The target was the lactose/cellobiose PTS transporter subunit IIB from Lactobacillales.

Target sequence: MIEAEAKTATEEAVVVAEAQLDAKTEKKVIESLAKGKENINVLVLCAGAGTSAMLANALKEGAEKYDAPITADAGAYGSHYEIMSDYDVIVLAPQVNSYYDDIKKDTDNLGIKLLATKGAEYIALTRDPEKAIEYILSEV

Starting antibody Fv, with heavy (HC) and light (LC) chains each numbered sequentially: VH: QVQLVQSGAEVKKPGASVKVSCKAFGYNFTKRGIHWVRQAPGQGLEWVGWIDTKKGVTRYAQKFQGRVTMTRDTSISTAYMELSRLRSDDTAVYYCARGGDGEGGELASWGQGTMVTVSS VL: DIQMTQSPSSVSASVGDRVTIACQASQYILTQVNWYQQRPGKAPQLLIYAASNLHSGVPSRFSGSGSGTDFTLTINSLQPEDFATYYCQQVFKLPYTFGGGTKLEIK

Predicted complex (target, then binder):
Amino acid sequence: MIEAEAKTATEEAVVVAEAQLDAKTEKKVIESLAKGKENINVLVLCAGAGTSAMLANALKEGAEKYDAPITADAGAYGSHYEIMSDYDVIVLAPQVNSYYDDIKKDTDNLGIKLLATKGAEYIALTRDPEKAIEYILSEV
Amino acid sequence: QVQLVQSGAEVKKPGASVKVSCKAFGYNFTKRGIHWVRQAPGQGLEWVGWIDTKKGVTRYAQKFQGRVTMTRDTSISTAYMELSRLRSDDTAVYYCARGGDGEGGELASWGQGTMVTVSS
Amino acid sequence: DIQMTQSPSSVSASVGDRVTIACQASQYILTQVNWYQQRPGKAPQLLIYAASNLHSGVPSRFSGSGSGTDFTLTINSLQPEDFATYYCQQVFKLPYTFGGGTKLEIK
């Protein structure tokens, strides 16, 4: 019983140490990707109000946590024409990916980077603020 | 309060050009684009085009492509619409309108309209 | 271009009536529809944006609903100032096309 409890405590200590190492490595990766970059203003477009907020919130959370030079807003596809000139990057949510070619004409004219992600990739980014930040920083 | 003030009524002959101005008050002019919408007498609303006031990028309805030019002067917060090779069916009230403060798309503020009459 | 088909083209109603105006898009446009009121000789005024959101200062007797291709504007308990022409507009894709209008007249 004592050996089993000591082994369990040792396993918990290893898990904590690995998590701390992973966090330190993640911070160094983001610092490297962000080096020399000015703030990147991101607009996430999706099919309706509320559902677009997930990735935008992940980006806001990640930017704060890692002191990354990213700001983000969410919007509904179609309403972007009025505000898109304020952004450096537009990310299309999967439900509006079919409009990529239509919006590409406008983003090229304005010098805006257009990104479209597959459903599984998008969902993963919405759940992982660190990966969301890395995704944006690697694409600019 | 947001206000858009347009230039006065114009009477033109076929083949001429008209340039309508729209001066903006009460907001940062480069924050929202300006739309132009026309209404022929007794008819409905027709979207003519839009200009992004920050960068000057324009989009026109296809039927006006080649005849309309939209510009702006940010130093005096003024947008312009010029329509060339006028014909009688261009007779209409021309409105400028600003996108709303939200995420765009809604035309929340409208100018008073400029009557353009094209007659021989 | 996206066509917006508005119906009816006119309606006669009395003060206190409930009126419903329909607008149909030629393709799926999410909820990207606005509604405007235009009184004779005046510029249009925004009533509803994004299908169902009431613009600031608009009376609560106005409401909007719909998504996809079918949209409605409802006016509950008509007032004398509501007799005007109403337009829908899609704001999904440029050009931002309008419906043909619905003239609301006193019966």

All structures and binding outcomes here were predicted by computer rather than measured.

The first mutant had asparagine in place of HC Lys55 and glutamate in place of LC Tyr96. The lysine had rested on the target's Leu110 and hydrogen-bonded to its backbone; the tyrosine had bonded to the target's Gly78 backbone and lain against Tyr81. Together, the substitutions strengthened predicted binding, and this mutant became the parent. LC Glu96 hydrogen-bonded to target Tyr81, HC Asn55 grazed Ser85, and HC Arg32 and Trp50 settled against target Ile83 and Glu82, respectively. That wider adjustment may have supplied the gain.

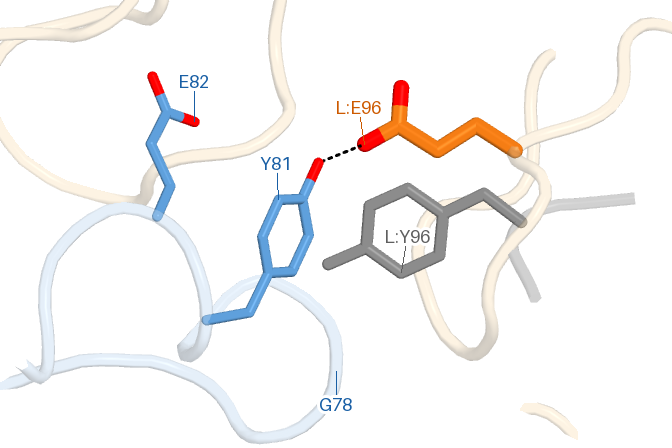
Glutamate (orange) in place of LC Tyr96 (gray), with target Gly78, Tyr81 and Glu82 (blue). These views use one predicted model apiece and draw its polar contacts as dashes; the text follows the consensus of the predictions, so the two can differ.

Next came isoleucine in place of HC Val57, which had no lasting contact, and phenylalanine in place of HC Gly104, whose backbone had bonded to target Ser79. Against the parent, this mutant was predicted to bind tighter, and both substitutions were carried forward. HC Phe104 lay against target Ala76, plausibly burying more nonpolar surface, while HC Ile57 only brushed Ser85. HC Asn55 also gained a hydrogen bond to target Ser85, and neither substitution could be credited alone.

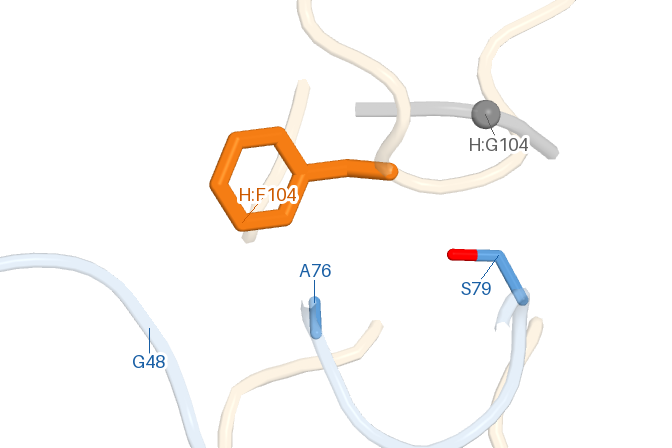
Phenylalanine in place of HC Gly104, with target Gly48, Ala76 and Ser79, the old binder overlaid on the new pose.

Tyrosine in place of HC Asp52 was paired with arginine in place of LC Phe92. The aspartate had skimmed target Glu82 and Ser85; the phenylalanine had leaned on target Tyr77 and Tyr99. Introducing the pair lowered predicted binding sharply, so the parent stayed. No reliable complex emerged, but putting a charge against aromatic rings may have cost useful packing.

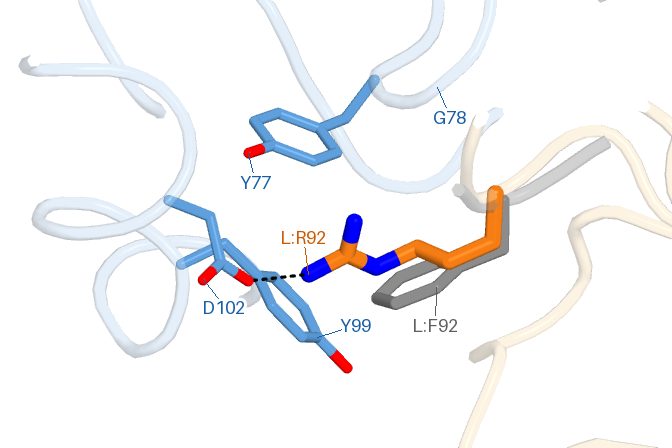
Arginine in place of LC Phe92, with target Tyr77, Gly78, Tyr99 and Asp102.

Another mutant carried tyrosine in place of HC Trp50, which had covered target Tyr81 and Glu82, and leucine in place of LC Tyr28, which had grazed target Tyr99. Relative to the parent, modelled binding deteriorated greatly. The new contacts were uncertain, though losing the broad tryptophan ring seemed the likelier cause.

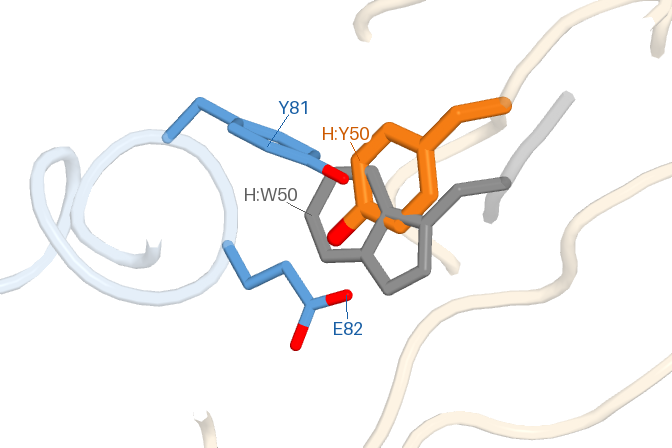
Tyrosine in place of HC Trp50, with target Tyr81 and Glu82.

Tryptophan in place of HC His35 came with threonine in place of HC Lys54. The histidine had hydrogen-bonded to target Glu82, and the lysine had formed a salt bridge with target Asp86. The bottom line was far poorer predicted binding. Without a trustworthy structure, crowding near Glu82 by the larger ring remained a guess.

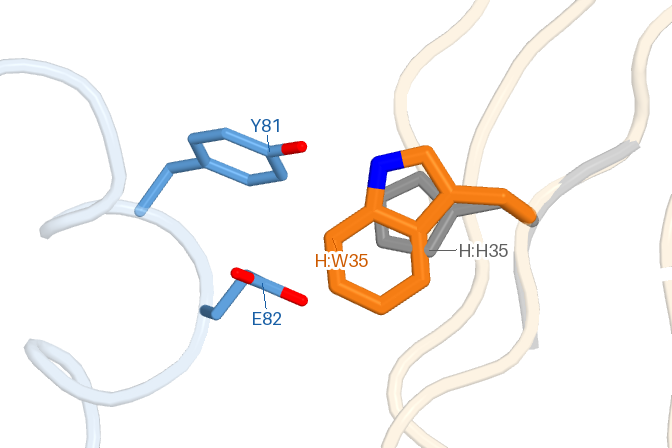
Tryptophan in place of HC His35, overlaid on the parent's pose, with target Tyr81 and Glu82.

Asparagine was then put in place of HC Lys54, the partner of target Asp86, and threonine in place of LC Leu94, which had pressed against target Tyr81. Their effect was to weaken computed binding severely. The antibody could not be placed reliably; removing a charge pair and shrinking a hydrophobic contact could both have contributed.

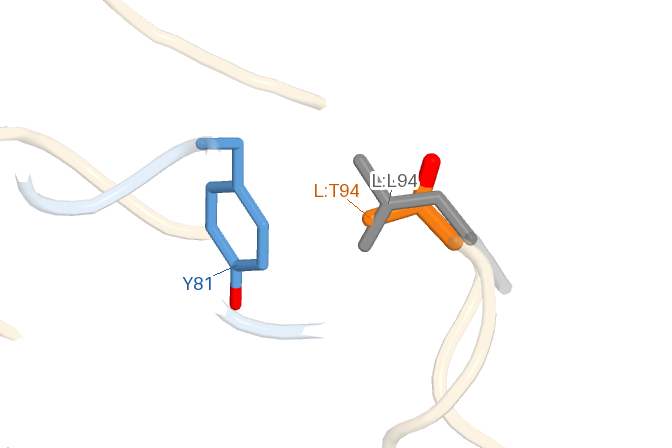
Threonine in place of LC Leu94, overlaid on the parent's pose, with target Tyr81.

The following mutant had serine in place of HC Asp52, lightly touching target Glu82 and Ser85, and proline in place of LC Phe92, seated on target Tyr77 and Tyr99. Compared with the parent, it was expected to bind much more weakly. HC Ser52 made no lasting contact, while LC Pro92 still met both tyrosines. The contacts explained little, although proline may have constrained the loop unfavorably.

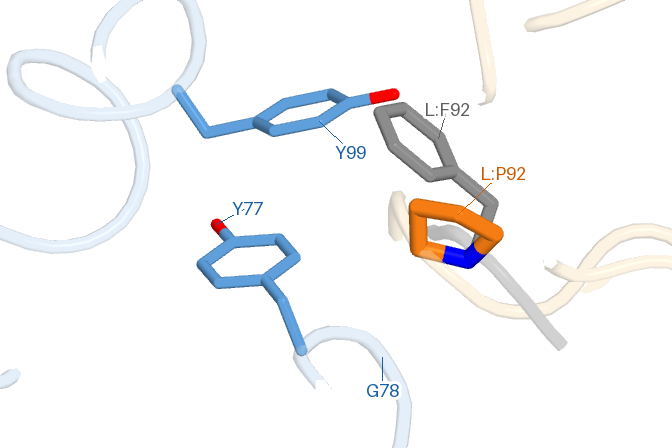
Proline in place of LC Phe92, with target Tyr77, Gly78 and Tyr99.

Valine in place of HC Trp50 accompanied glutamate in place of HC Phe104. The tryptophan had lain over target Tyr81 and Glu82, the phenylalanine over target Ala76. Making these substitutions lowered predicted binding steeply. No dependable pose resulted, perhaps because neither a small side chain nor a charged one could replace the aromatic packing.

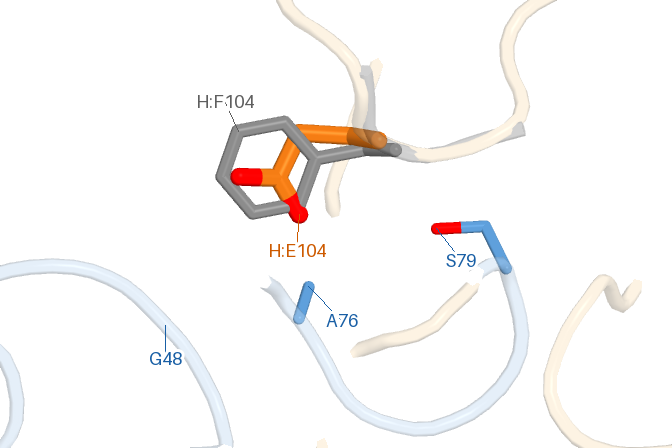
Glutamate in place of HC Phe104, overlaid on the parent's pose, with target Gly48, Ala76 and Ser79.

Next were leucine in place of HC Gly105, which had brushed target Ser79 and Glu82, and phenylalanine in place of LC Leu94, which had packed against target Tyr81. Modelled binding fell far below the parent's. The arrangement was unresolved, but both substitutions added bulk where room may have been scarce.

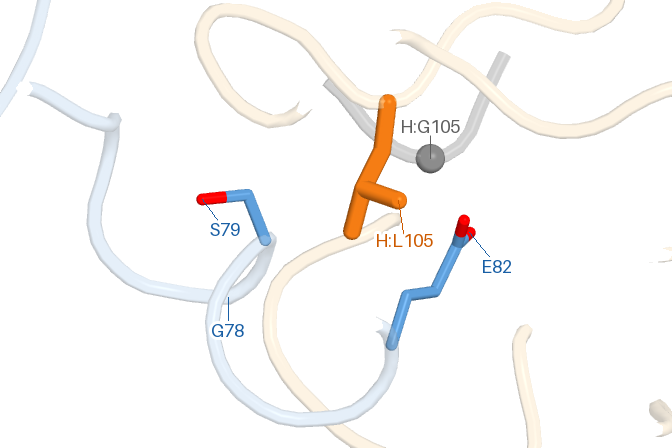
Leucine in place of HC Gly105, with target Gly78, Ser79 and Glu82.

Tryptophan in place of HC His35 returned, now with methionine in place of HC Trp50. Both old residues had engaged target Glu82, and the tryptophan also Tyr81. The verdict was much poorer predicted binding. No credible complex was obtained, as with every mutant altering either position, which suggested that these residues suited the patch, although neither was ever changed alone.

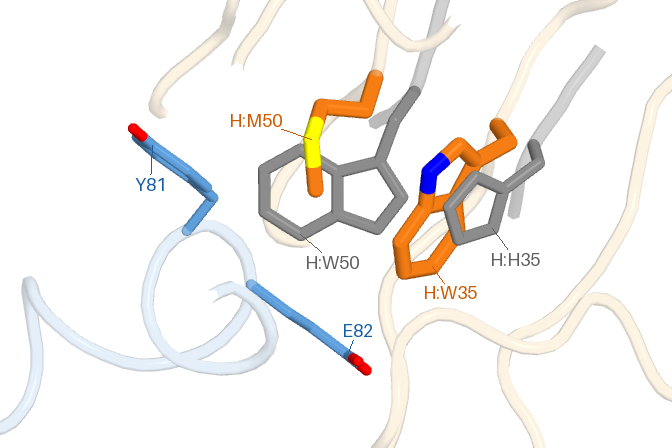
Methionine in place of HC Trp50 and tryptophan in place of HC His35, with target Tyr81 and Glu82.

The next mutant combined histidine in place of HC Asp52, phenylalanine in place of LC Val91, isoleucine in place of LC Phe92 and tyrosine in place of LC Glu96. On the target, the aspartate had skimmed Glu82 and Ser85, and the valine Tyr77 through Ser79; the phenylalanine had leaned on Tyr77 and Tyr99, and the glutamate had bonded to Tyr81. What these substitutions did was strengthen predicted binding, making this the new parent.

HC His52 hydrogen-bonded to target Ser85 and Asp86, although HC Lys54 lost its salt bridge. LC Phe91 covered target Ala76 and Gly78, while LC Ile92 kept the tyrosine packing and bonded through its backbone to target Tyr81. LC Tyr96 regained its original contacts. Removing an acid near Asp86 and adding aromatic surface probably helped, but the contributions could not be separated.

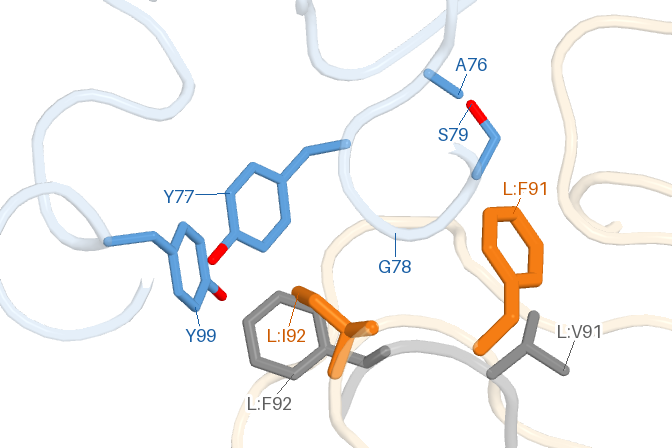
Isoleucine in place of LC Phe92 and phenylalanine in place of LC Val91, with target Ala76 through Ser79 and Tyr99.

Asparagine in place of HC His52 was tried with valine in place of LC Gln32. The histidine had bonded to target Ser85 and Asp86, the glutamine to the backbone of target Ala47 and Tyr77. Versus the parent, this mutant was computed to bind far more weakly and was set aside. Both new residues made only glancing contacts, so lost hydrogen bonds were the likely reason.

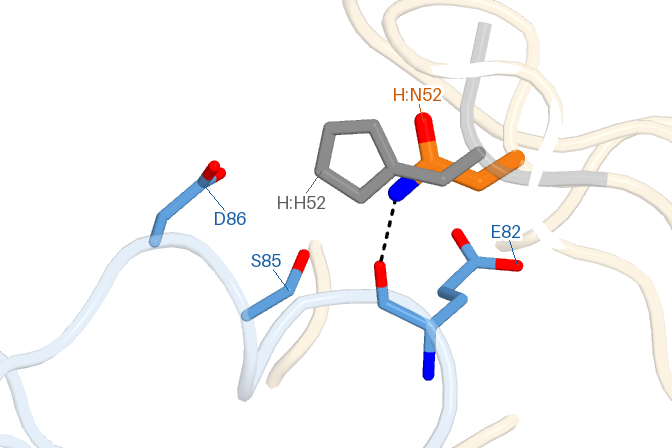
Asparagine in place of HC His52, with target Glu82, Ser85 and Asp86.

Then came glycine in place of HC His52, the partner of target Ser85 and Asp86, and phenylalanine in place of LC Ile92, which had touched target Tyr77, Tyr81 and Tyr99. Introducing them lowered predicted binding. HC Gly52 held no stable contact, and LC Phe92 kept the packing but lacked the backbone bond to Tyr81. HC Trp50 and LC Tyr96 also stopped packing on that target ring, suggesting a looser fit.

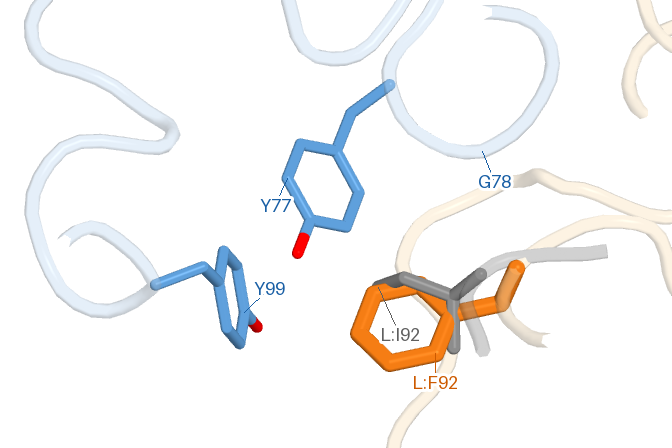
Phenylalanine in place of LC Ile92, with target Tyr77, Gly78 and Tyr99.

Another mutant had lysine in place of HC Asn55, alanine in place of HC Gly105, serine in place of LC Gln32 and tyrosine in place of LC Phe91. On the target, the old residues had respectively bonded to Ser85, grazed Ser79, bonded to Ala47 and Tyr77, and covered Ala76 and Gly78. Relative to the parent, expected binding deteriorated sharply. HC Lys55 formed a salt bridge with target Asp86 and HC Ala105 packed against Ser79, but LC Ser32 lost target Ala47 and LC Tyr91 lost Ala76. Those losses may have outweighed the additions.

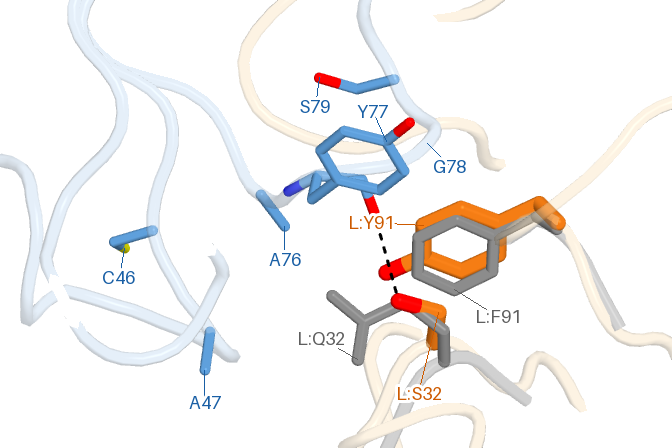
Tyrosine in place of LC Phe91 and serine in place of LC Gln32, with target Cys46, Ala47 and Ala76 through Ser79.

Methionine in place of LC Gln32 was combined with leucine in place of LC Lys93. The glutamine had bonded to the target backbone at Ala47 and Tyr77; the lysine had scarcely reached target Tyr81. The upshot was far poorer predicted binding. LC Met32 rested on target Ala47 and Ala76, and LC Leu93 on Asp102, while HC Glu103 lost its backbone bond to target Ala76. Nonpolar contact apparently did not repay the missing hydrogen bonds.

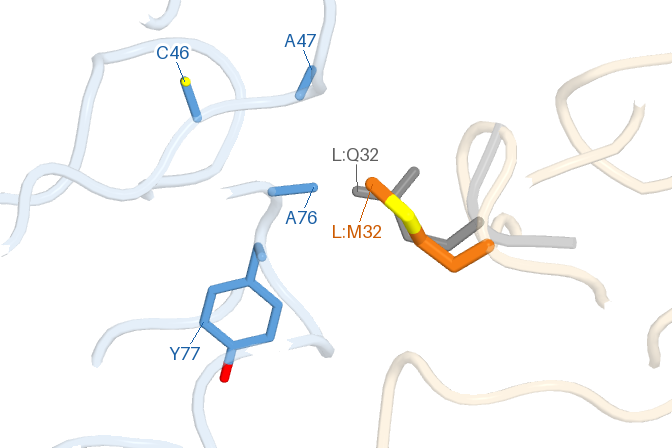
Methionine in place of LC Gln32, with target Cys46, Ala47, Ala76 and Tyr77.

The best design overall was the last parent, predicted to bind far better than the start. It carried the new residues HC His52, Asn55, Ile57 and Phe104, and LC Phe91 and Ile92.

Its sequence: VH: QVQLVQSGAEVKKPGASVKVSCKAFGYNFTKRGIHWVRQAPGQGLEWVGWIHTKNGITRYAQKFQGRVTMTRDTSISTAYMELSRLRSDDTAVYYCARGGDGEFGELASWGQGTMVTVSS VL: DIQMTQSPSSVSASVGDRVTIACQASQYILTQVNWYQQRPGKAPQLLIYAASNLHSGVPSRFSGSGSGTDFTLTINSLQPEDFATYYCQQFIKLPYTFGGGTKLEIK

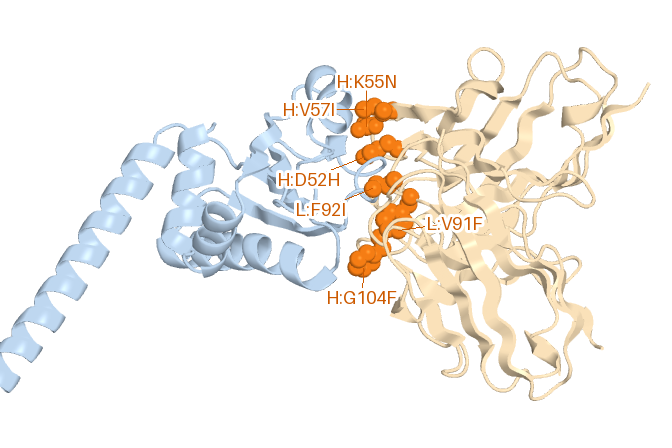
The final complex, with the target pale blue, the binder pale orange and side chains differing from the start as orange spheres.

Because substitutions always came in groups, the preferences at single positions remained inferences. The predictions favored hydrophobic cover over the target's Ala76 to Tyr81 stretch and Tyr99: aromatic rings at HC 50, HC 104, LC 91 and LC 96, and branched aliphatic side chains at LC 30, 92 and 94. Around that patch they favored hydrogen-bonding partners, namely HC His35 for target Glu82, HC His52 for target Ser85 and Asp86, HC Asn55 for target Ser85, and LC Gln32 for the target backbone at Ala47 and Tyr77. The HC Glu103 backbone and a salt bridge from HC Arg59 to target Asp106 completed the interface. The predictions argued against adding bulk at HC 35 or HC 105, shrinking HC Trp50, placing arginine or proline at LC 92, and giving up the hydrogen bonds of HC His52 or LC Gln32.